# Design review: a nanobody against a Sneathia thioredoxin family protein

Target, a thioredoxin family protein from uncultured Sneathia sp.: MKKVLLIALLNMLAFSQVTYCKIIEYNKGNDTVELYKTLTQNKKIIVEFYSPTCEPCKRMSVTLNEIQDKIKYDIIKINYRKYNNISELYDINSVPRIIVFENGKPTKQIRGAWDNKYLIENLK

Starting nanobody (VHH): QVQLQESGGGLVQAGGSLRLSCVASGRISSTTIDVWFRQAPGKERKFVAAIGRKATVYAESVKGRFTISRDNAKNTVHLQMNSLKPEDTAVYYCHSLDLSAREAYWGKGTQVTVSS

Predicted structure:
Amino acid sequence: MKKVLLIALLNMLAFSQVTYCKIIEYNKGNDTVELYKTLTQNKKIIVEFYSPTCEPCKRMSVTLNEIQDKIKYDIIKINYRKYNNISELYDINSVPRIIVFENGKPTKQIRGAWDNKYLIENLK
Amino acid sequence: QVQLQESGGGLVQAGGSLRLSCVASGRISSTTIDVWFRQAPGKERKFVAAIGRKATVYAESVKGRFTISRDNAKNTVHLQMNSLKPEDTAVYYCHSLDLSAREAYWGKGTQVTVSS
């Protein structure tokens, strides 16, 4: 029992040493219920609306993967055509679009694709 | 500076109806996303319905029974609640998300109690 507790504690400490942003494909529902839960339960979270057929979105995807270890906060990617109720609610008429939420407040928007330096500075 | 005020809550028997209103001061147009949340005692706050410029969205548990609407001339958002059930009992909060102003606003809530 003590050895199992110690091993569990050491594993928790080891995992806490490495904190990278997760880039997560949104896959819950078009009714925004789970998105709002995510937005209100996190101190800071980044939402990216994109389309798989959008060339600037493809460049942004590459850039975000390259800088992933420089960003502390998770990124939720939403296919804006697949989740049209969400994207229409947020008036997303062009992609890529980033909205940064801090405690549910939309503190920043980024329109279009940007390079590594810009994204690191604006998403850190 | 936007302030939100809810009204229209109260006690109603199961199967009944209530209409909630949320009046916003200082809000000008349809650029906001307006949301109703509800919170039962000891539970987390839950999404009910949202209205934006082009779309409305409903939680599955209220779809077909609740209707969100907006009167831009009066800066007011409504939640028409029909076929009420005891599980709809909660404090209902209005919330306004303004992407261009980079702000989010909450009302103070209005109690809805549905008796069986």

The site joined a helical face of the target, around Tyr36, Leu89 and Tyr90, to strands bearing Ile99, Lys105 and Pro106. The binder's CDR1, CDR2 and framework covered the helices, while CDR3 reached the strands. Numbering is sequential along each chain, with no antibody scheme.

All structures and binding effects here were computed, not measured. Each design was built from and compared with the best so far, called the reference.

## CDR3 and the strands, CDR2 and the helices

The first design put glutamate in place of Arg102 and glutamine in place of Glu103. The arginine had rested on target Thr107, and Glu103 had formed a salt bridge with target Lys105. Here the changes lowered predicted binding. Glu102 added target Pro106, and binder Leu99 gained a backbone hydrogen bond to target Gln109, but the salt bridge was lost, which may have outweighed both gains.

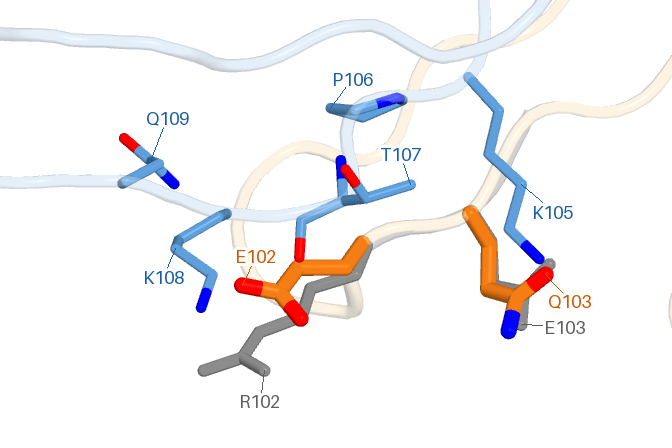
Glutamate for Arg102 and glutamine for Glu103 near target Lys105 and Thr107, with old side chains gray, new ones orange and target residues blue. Here and below, any dashes link polar atoms that lie close in one sampled model; a bond that most other predictions lack is treated as absent in the text.

Next came histidine in place of Val57, which touched target Asp31 and Asn85, and valine in place of Leu99, which touched target Ile99 and Pro106. The pair was expected to weaken the complex. His57 hydrogen-bonded to target Asn85 and Glu88, and Val99 added target Tyr90, but binder Val35 and Ala55 lost their packing. The new contacts may have come at the cost of overall fit.

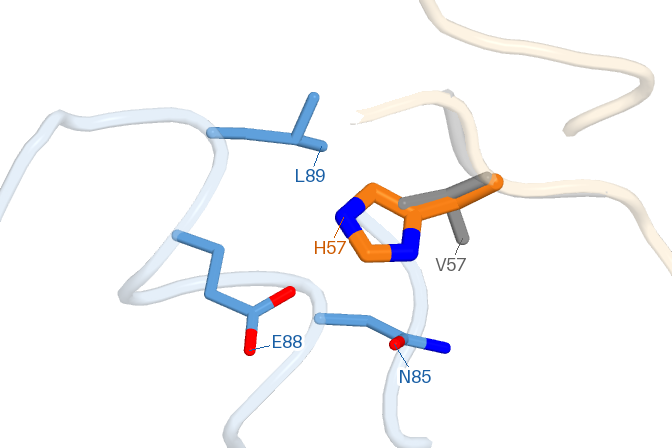
Histidine for Val57 near target Asn85, Glu88 and Leu89, with the old binder laid onto the new pose.

At the same two contact points, another design used tyrosine in place of Val57 and histidine in place of Leu99. According to the prediction, this made the binder far worse at holding the target. No reliable binding arrangement emerged, so crowding by the rings was only a possibility.

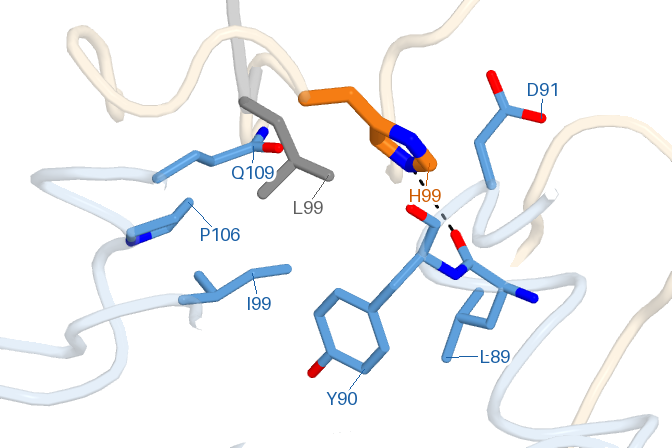
Histidine for Leu99 near target Tyr90, Ile99 and Pro106.

Threonine in place of Ile51, which grazed target Leu89, was paired with asparagine in place of Leu99 on the strands. This variant's predicted affinity sank far below the reference. The complex could not be modelled with confidence; a polar amide may be a poor match for target Ile99 and Pro106.

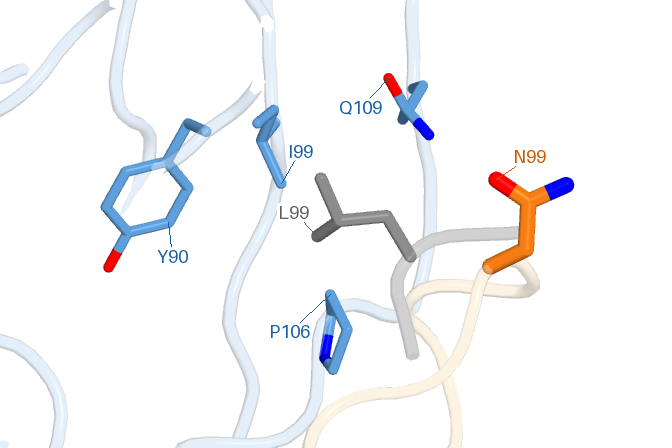
Asparagine for Leu99 near target Ile99 and Pro106, with the variant laid onto the reference pose.

Leucine in place of Val35, which lay against target Tyr36, accompanied glutamate in place of Leu99. Here computed binding fell sharply, and the binder's placement was uncertain. Burying a charge against nonpolar side chains is generally costly, although the larger residue at 35 may also have contributed.

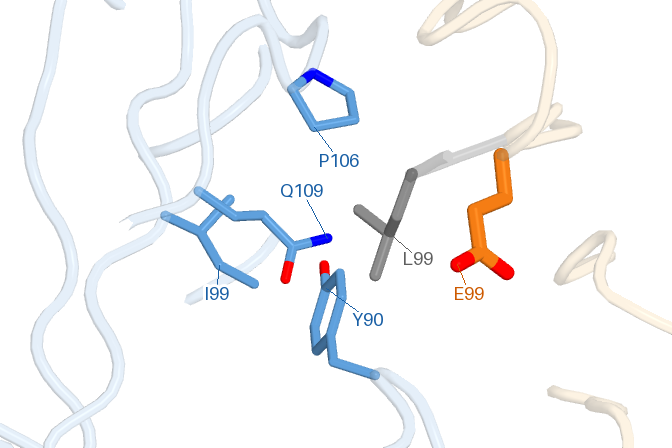
Glutamate for Leu99 near target Tyr90, Ile99 and Pro106.

Arginine in place of Leu97, which contacted target Tyr90 and Pro106, came with isoleucine in place of Leu99. These changes were expected to weaken the complex greatly. The isoleucine kept leucine's contacts and added others, while Arg97 traded packing for a hydrogen bond to target Tyr90. The salt bridge to target Lys105 disappeared, as did some packing by binder Val35 and Phe47. A bulky cation at 97 may have unsettled the interface.

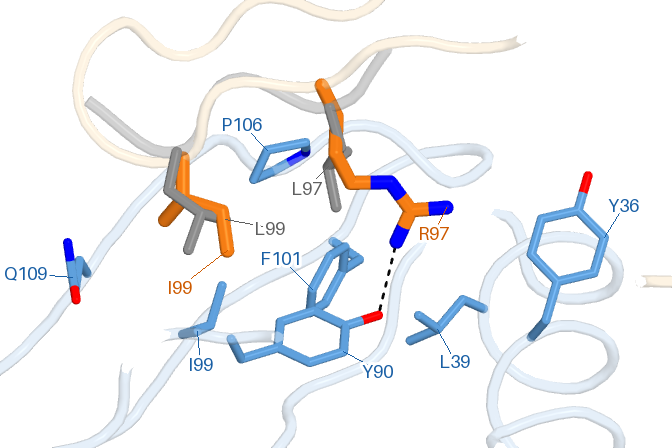
Isoleucine for Leu99 and arginine for Leu97 near target Tyr36, Tyr90 and Pro106.

## The helical face and the strand edge

Tyrosine went in place of Val35, on target Tyr36, and lysine in place of Val57, on target Asp31 and Asn85. The prediction made this binder much worse at holding the target. Lys57 formed a salt bridge with target Glu88 and a hydrogen bond to target Asn85, yet Tyr35 left target Tyr36 and binder Phe47 left target Thr32. The larger side chains may have prevented close seating.

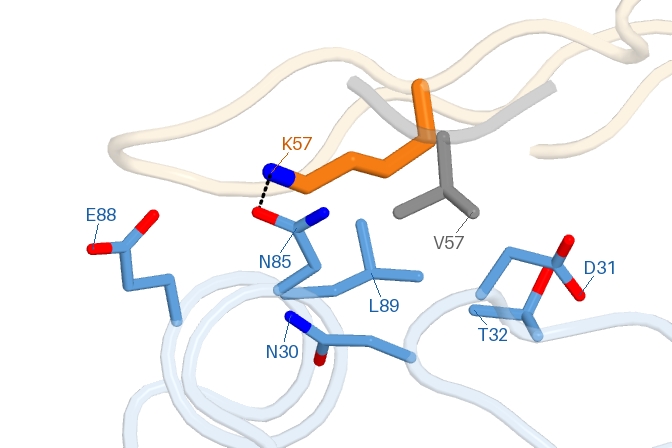
Lysine for Val57 near target Asp31, Asn85 and Glu88.

Glycine in place of Ala59, which had no lasting target contact, was combined with aspartate in place of Arg102, on target Thr107. Modelled affinity dropped far below the reference. Asp102 touched target Pro106 and Thr107, while binder Leu97 lost target Tyr90. These modest shifts did not explain so large a drop.

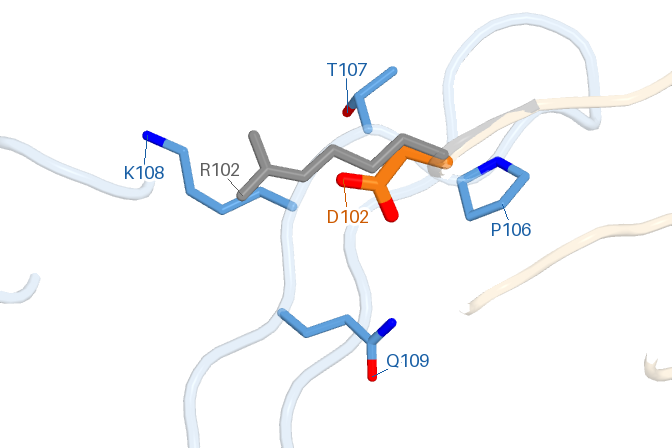
Aspartate for Arg102 near target Pro106, Thr107 and Lys108.

Another design had glutamine in place of Leu97, on target Tyr90 and Pro106, and leucine in place of Arg102, on target Thr107. Here predicted binding held about steady, and the reference was retained. Gln97 hydrogen-bonded to target Tyr90 and the backbone of target Gly104, while Leu102 lay along target Pro106 to Lys108. These gains may have balanced the packing lost at 97.

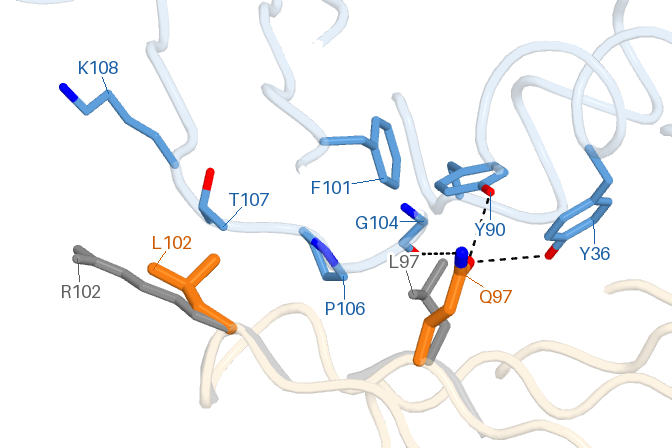
Glutamine for Leu97 and leucine for Arg102 near target Tyr90, Gly104 and Thr107.

Valine in place of Ile33 and glycine in place of Ile51 followed. Ile33 had covered target Leu89 and Tyr90, whereas Ile51 only brushed the former. The changes were expected to weaken the complex. Val33 no longer reached target Tyr90, and binder Leu99 lost target Ile99, suggesting that reduced hydrophobic contact was responsible.

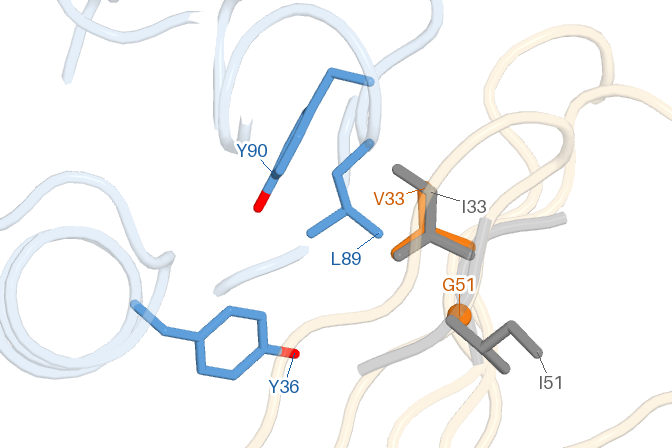
Valine for Ile33 and glycine for Ile51 near target Tyr36, Leu89 and Tyr90.

Aspartate in place of Ala59, which lacked a regular partner, came with glutamate in place of Ala104, which rested on target Lys105. According to the prediction, the binder became far worse at holding the target. Despite the nearby lysine, no dependable complex emerged, leaving no contacts to explain the result.

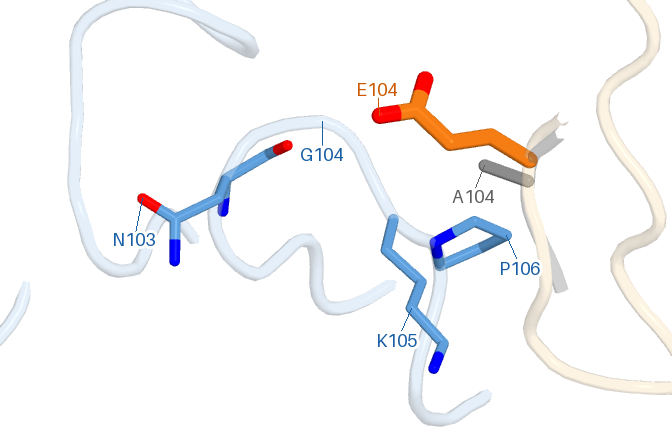
Glutamate for Ala104 near target Asn103, Gly104 and Lys105.

Tyrosine in place of Gly52, which skimmed target Leu89, was tried with asparagine in place of Leu99, on target Ile99 and Pro106. This variant's computed affinity fell far below the reference. Its position on the target was unresolved, as in every design with a polar residue at 99, which suggested a need for hydrophobic contact there.

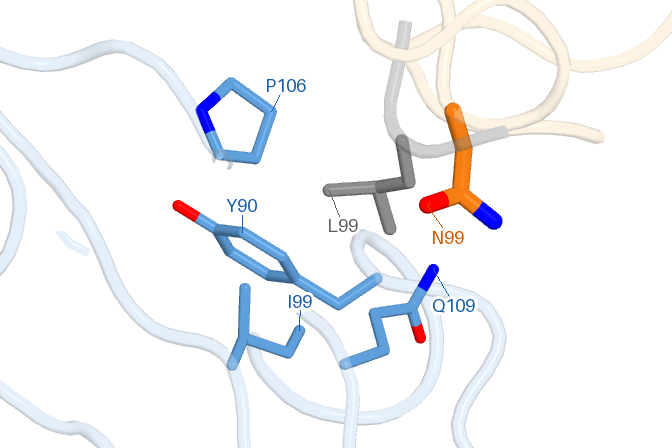
Asparagine for Leu99 near target Tyr90, Ile99 and Pro106, with the variant overlaid on the reference pose.

## The loops around target Asp31 and Gly104

Serine went in place of Val57, on target Asp31 and Asn85, and aspartate in place of Glu103, the partner of target Lys105. Here the changes raised predicted binding, and this design became the reference. Ser57 hydrogen-bonded to the backbone of target Thr32, and Asp103 kept the salt bridge. Binder Thr56 gained a backbone hydrogen bond to target Asn85, and binder His95 a hydrogen bond to target Tyr36, although binder Leu97 left target Tyr90. A small residue at 57 may have let CDR2 settle closer, but neither change was tested alone.

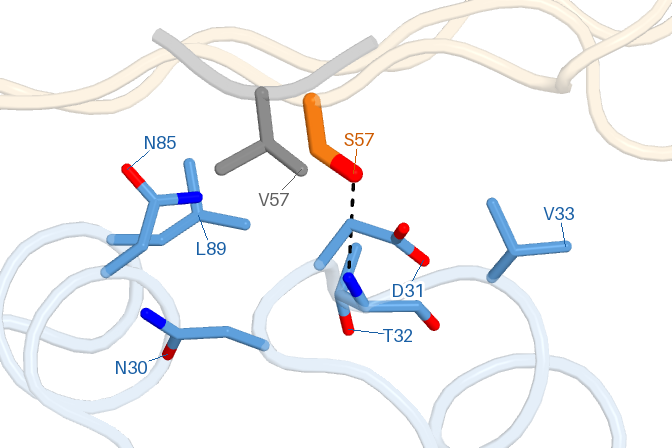
Serine for Val57 near target Asp31, Thr32 and Asn85.

On that background came glutamate in place of Ser57, which contacted target Asp31 and Thr32, and serine in place of Arg102, on target Thr107. The pair was expected to weaken the complex markedly. Glu57 kept the backbone hydrogen bond but brought its negative charge close to target Asp31, and binder Thr56 lost its bond to target Asn85. Repulsion was a plausible cause, though Ser102, still touching target Thr107, may have contributed.

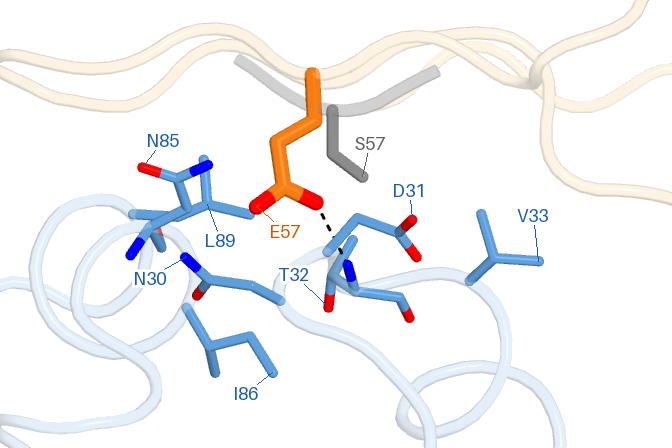
Glutamate for Ser57 near target Asp31, Thr32 and Asn85.

Methionine in place of Leu97, by then against target Tyr36, Phe101 and Pro106, was paired with glutamine in place of Ala104, on target Lys105. According to the prediction, the binder became better at holding the target, and both changes joined the reference. Met97 lay against target Tyr36, Gly104 and Pro106, while Gln104 hydrogen-bonded to the backbone of target Asn103 and Lys105. Binder Glu44 also regained its starting salt bridge with target Lys37. The flexible methionine and neutral amide probably suited this turn, though their shares could not be separated.

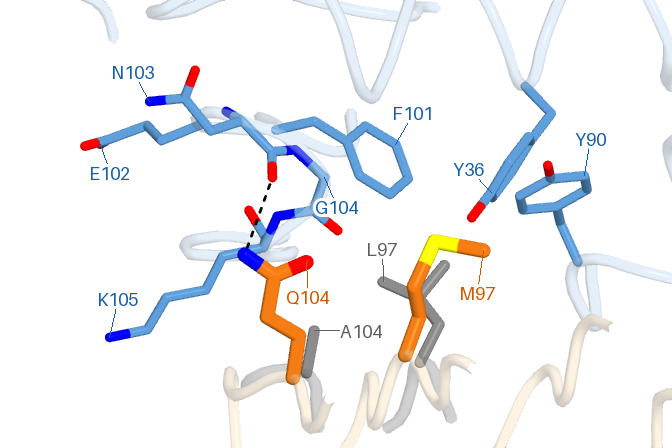
Methionine for Leu97 and glutamine for Ala104 near target Tyr36, Asn103, Gly104 and Lys105.

Proline in place of Lys54, which lightly touched target Glu88, came with glycine in place of Asp103, which paired with target Lys105. This variant's predicted affinity sank far below the reference. The binder sat differently, with Pro54 on target Asp31 and Gly103 making no consistent contact. The lost salt bridge, altered loop flexibility or both may have been responsible.

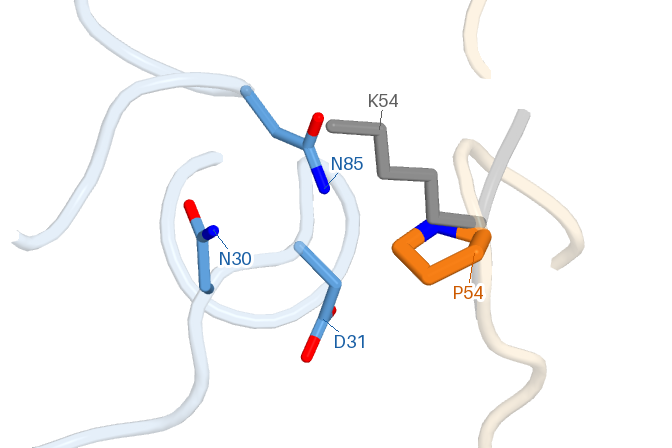
Proline for Lys54 near target Asn30, Asp31 and Asn85, with the old binder laid onto the new pose.

## The whole interface

The best design carried serine in place of Val57, methionine in place of Leu97, aspartate in place of Glu103 and glutamine in place of Ala104. It was predicted to bind far better than the starting nanobody, with a confidently modelled interface.

Its sequence: QVQLQESGGGLVQAGGSLRLSCVASGRISSTTIDVWFRQAPGKERKFVAAIGRKATSYAESVKGRFTISRDNAKNTVHLQMNSLKPEDTAVYYCHSMDLSARDQYWGKGTQVTVSS

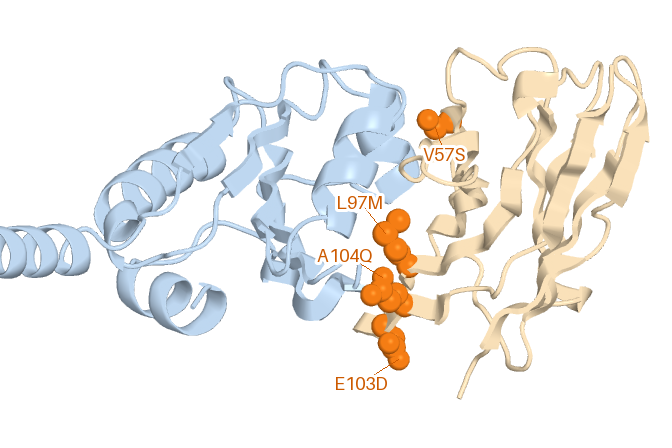
The final complex, with the target pale blue, the binder pale orange and side chains differing from the start as orange spheres.

Because changes always came in pairs, preferences at single positions remained inferences. On the helices, the predictions favored hydrophobic cover: binder Ile33 and Ala50 on target Leu89, and binder Val35 and Phe47 on target Tyr36. Salt bridges from binder Glu44 and Arg53 to target Lys37 and Asp91 flanked this patch, though neither was varied. At binder position 57, a small polar residue fared best; in the final model, serine's hydrogen bond went to the backbone of target Asp31.

In CDR3, the predictions favored a flexible, uncharged residue at 97, leucine at 99, an acid at 103 facing target Lys105, and a neutral amide at 104 reaching the target backbone. They disfavored designs with polar residues at 99, larger residues at 35 or 57, a shorter one at 33, arginine at 97, acids or serine at 102, or no charge at 103. Extra hydrogen bonds and salt bridges were not enough to improve predicted binding when several established contacts gave way.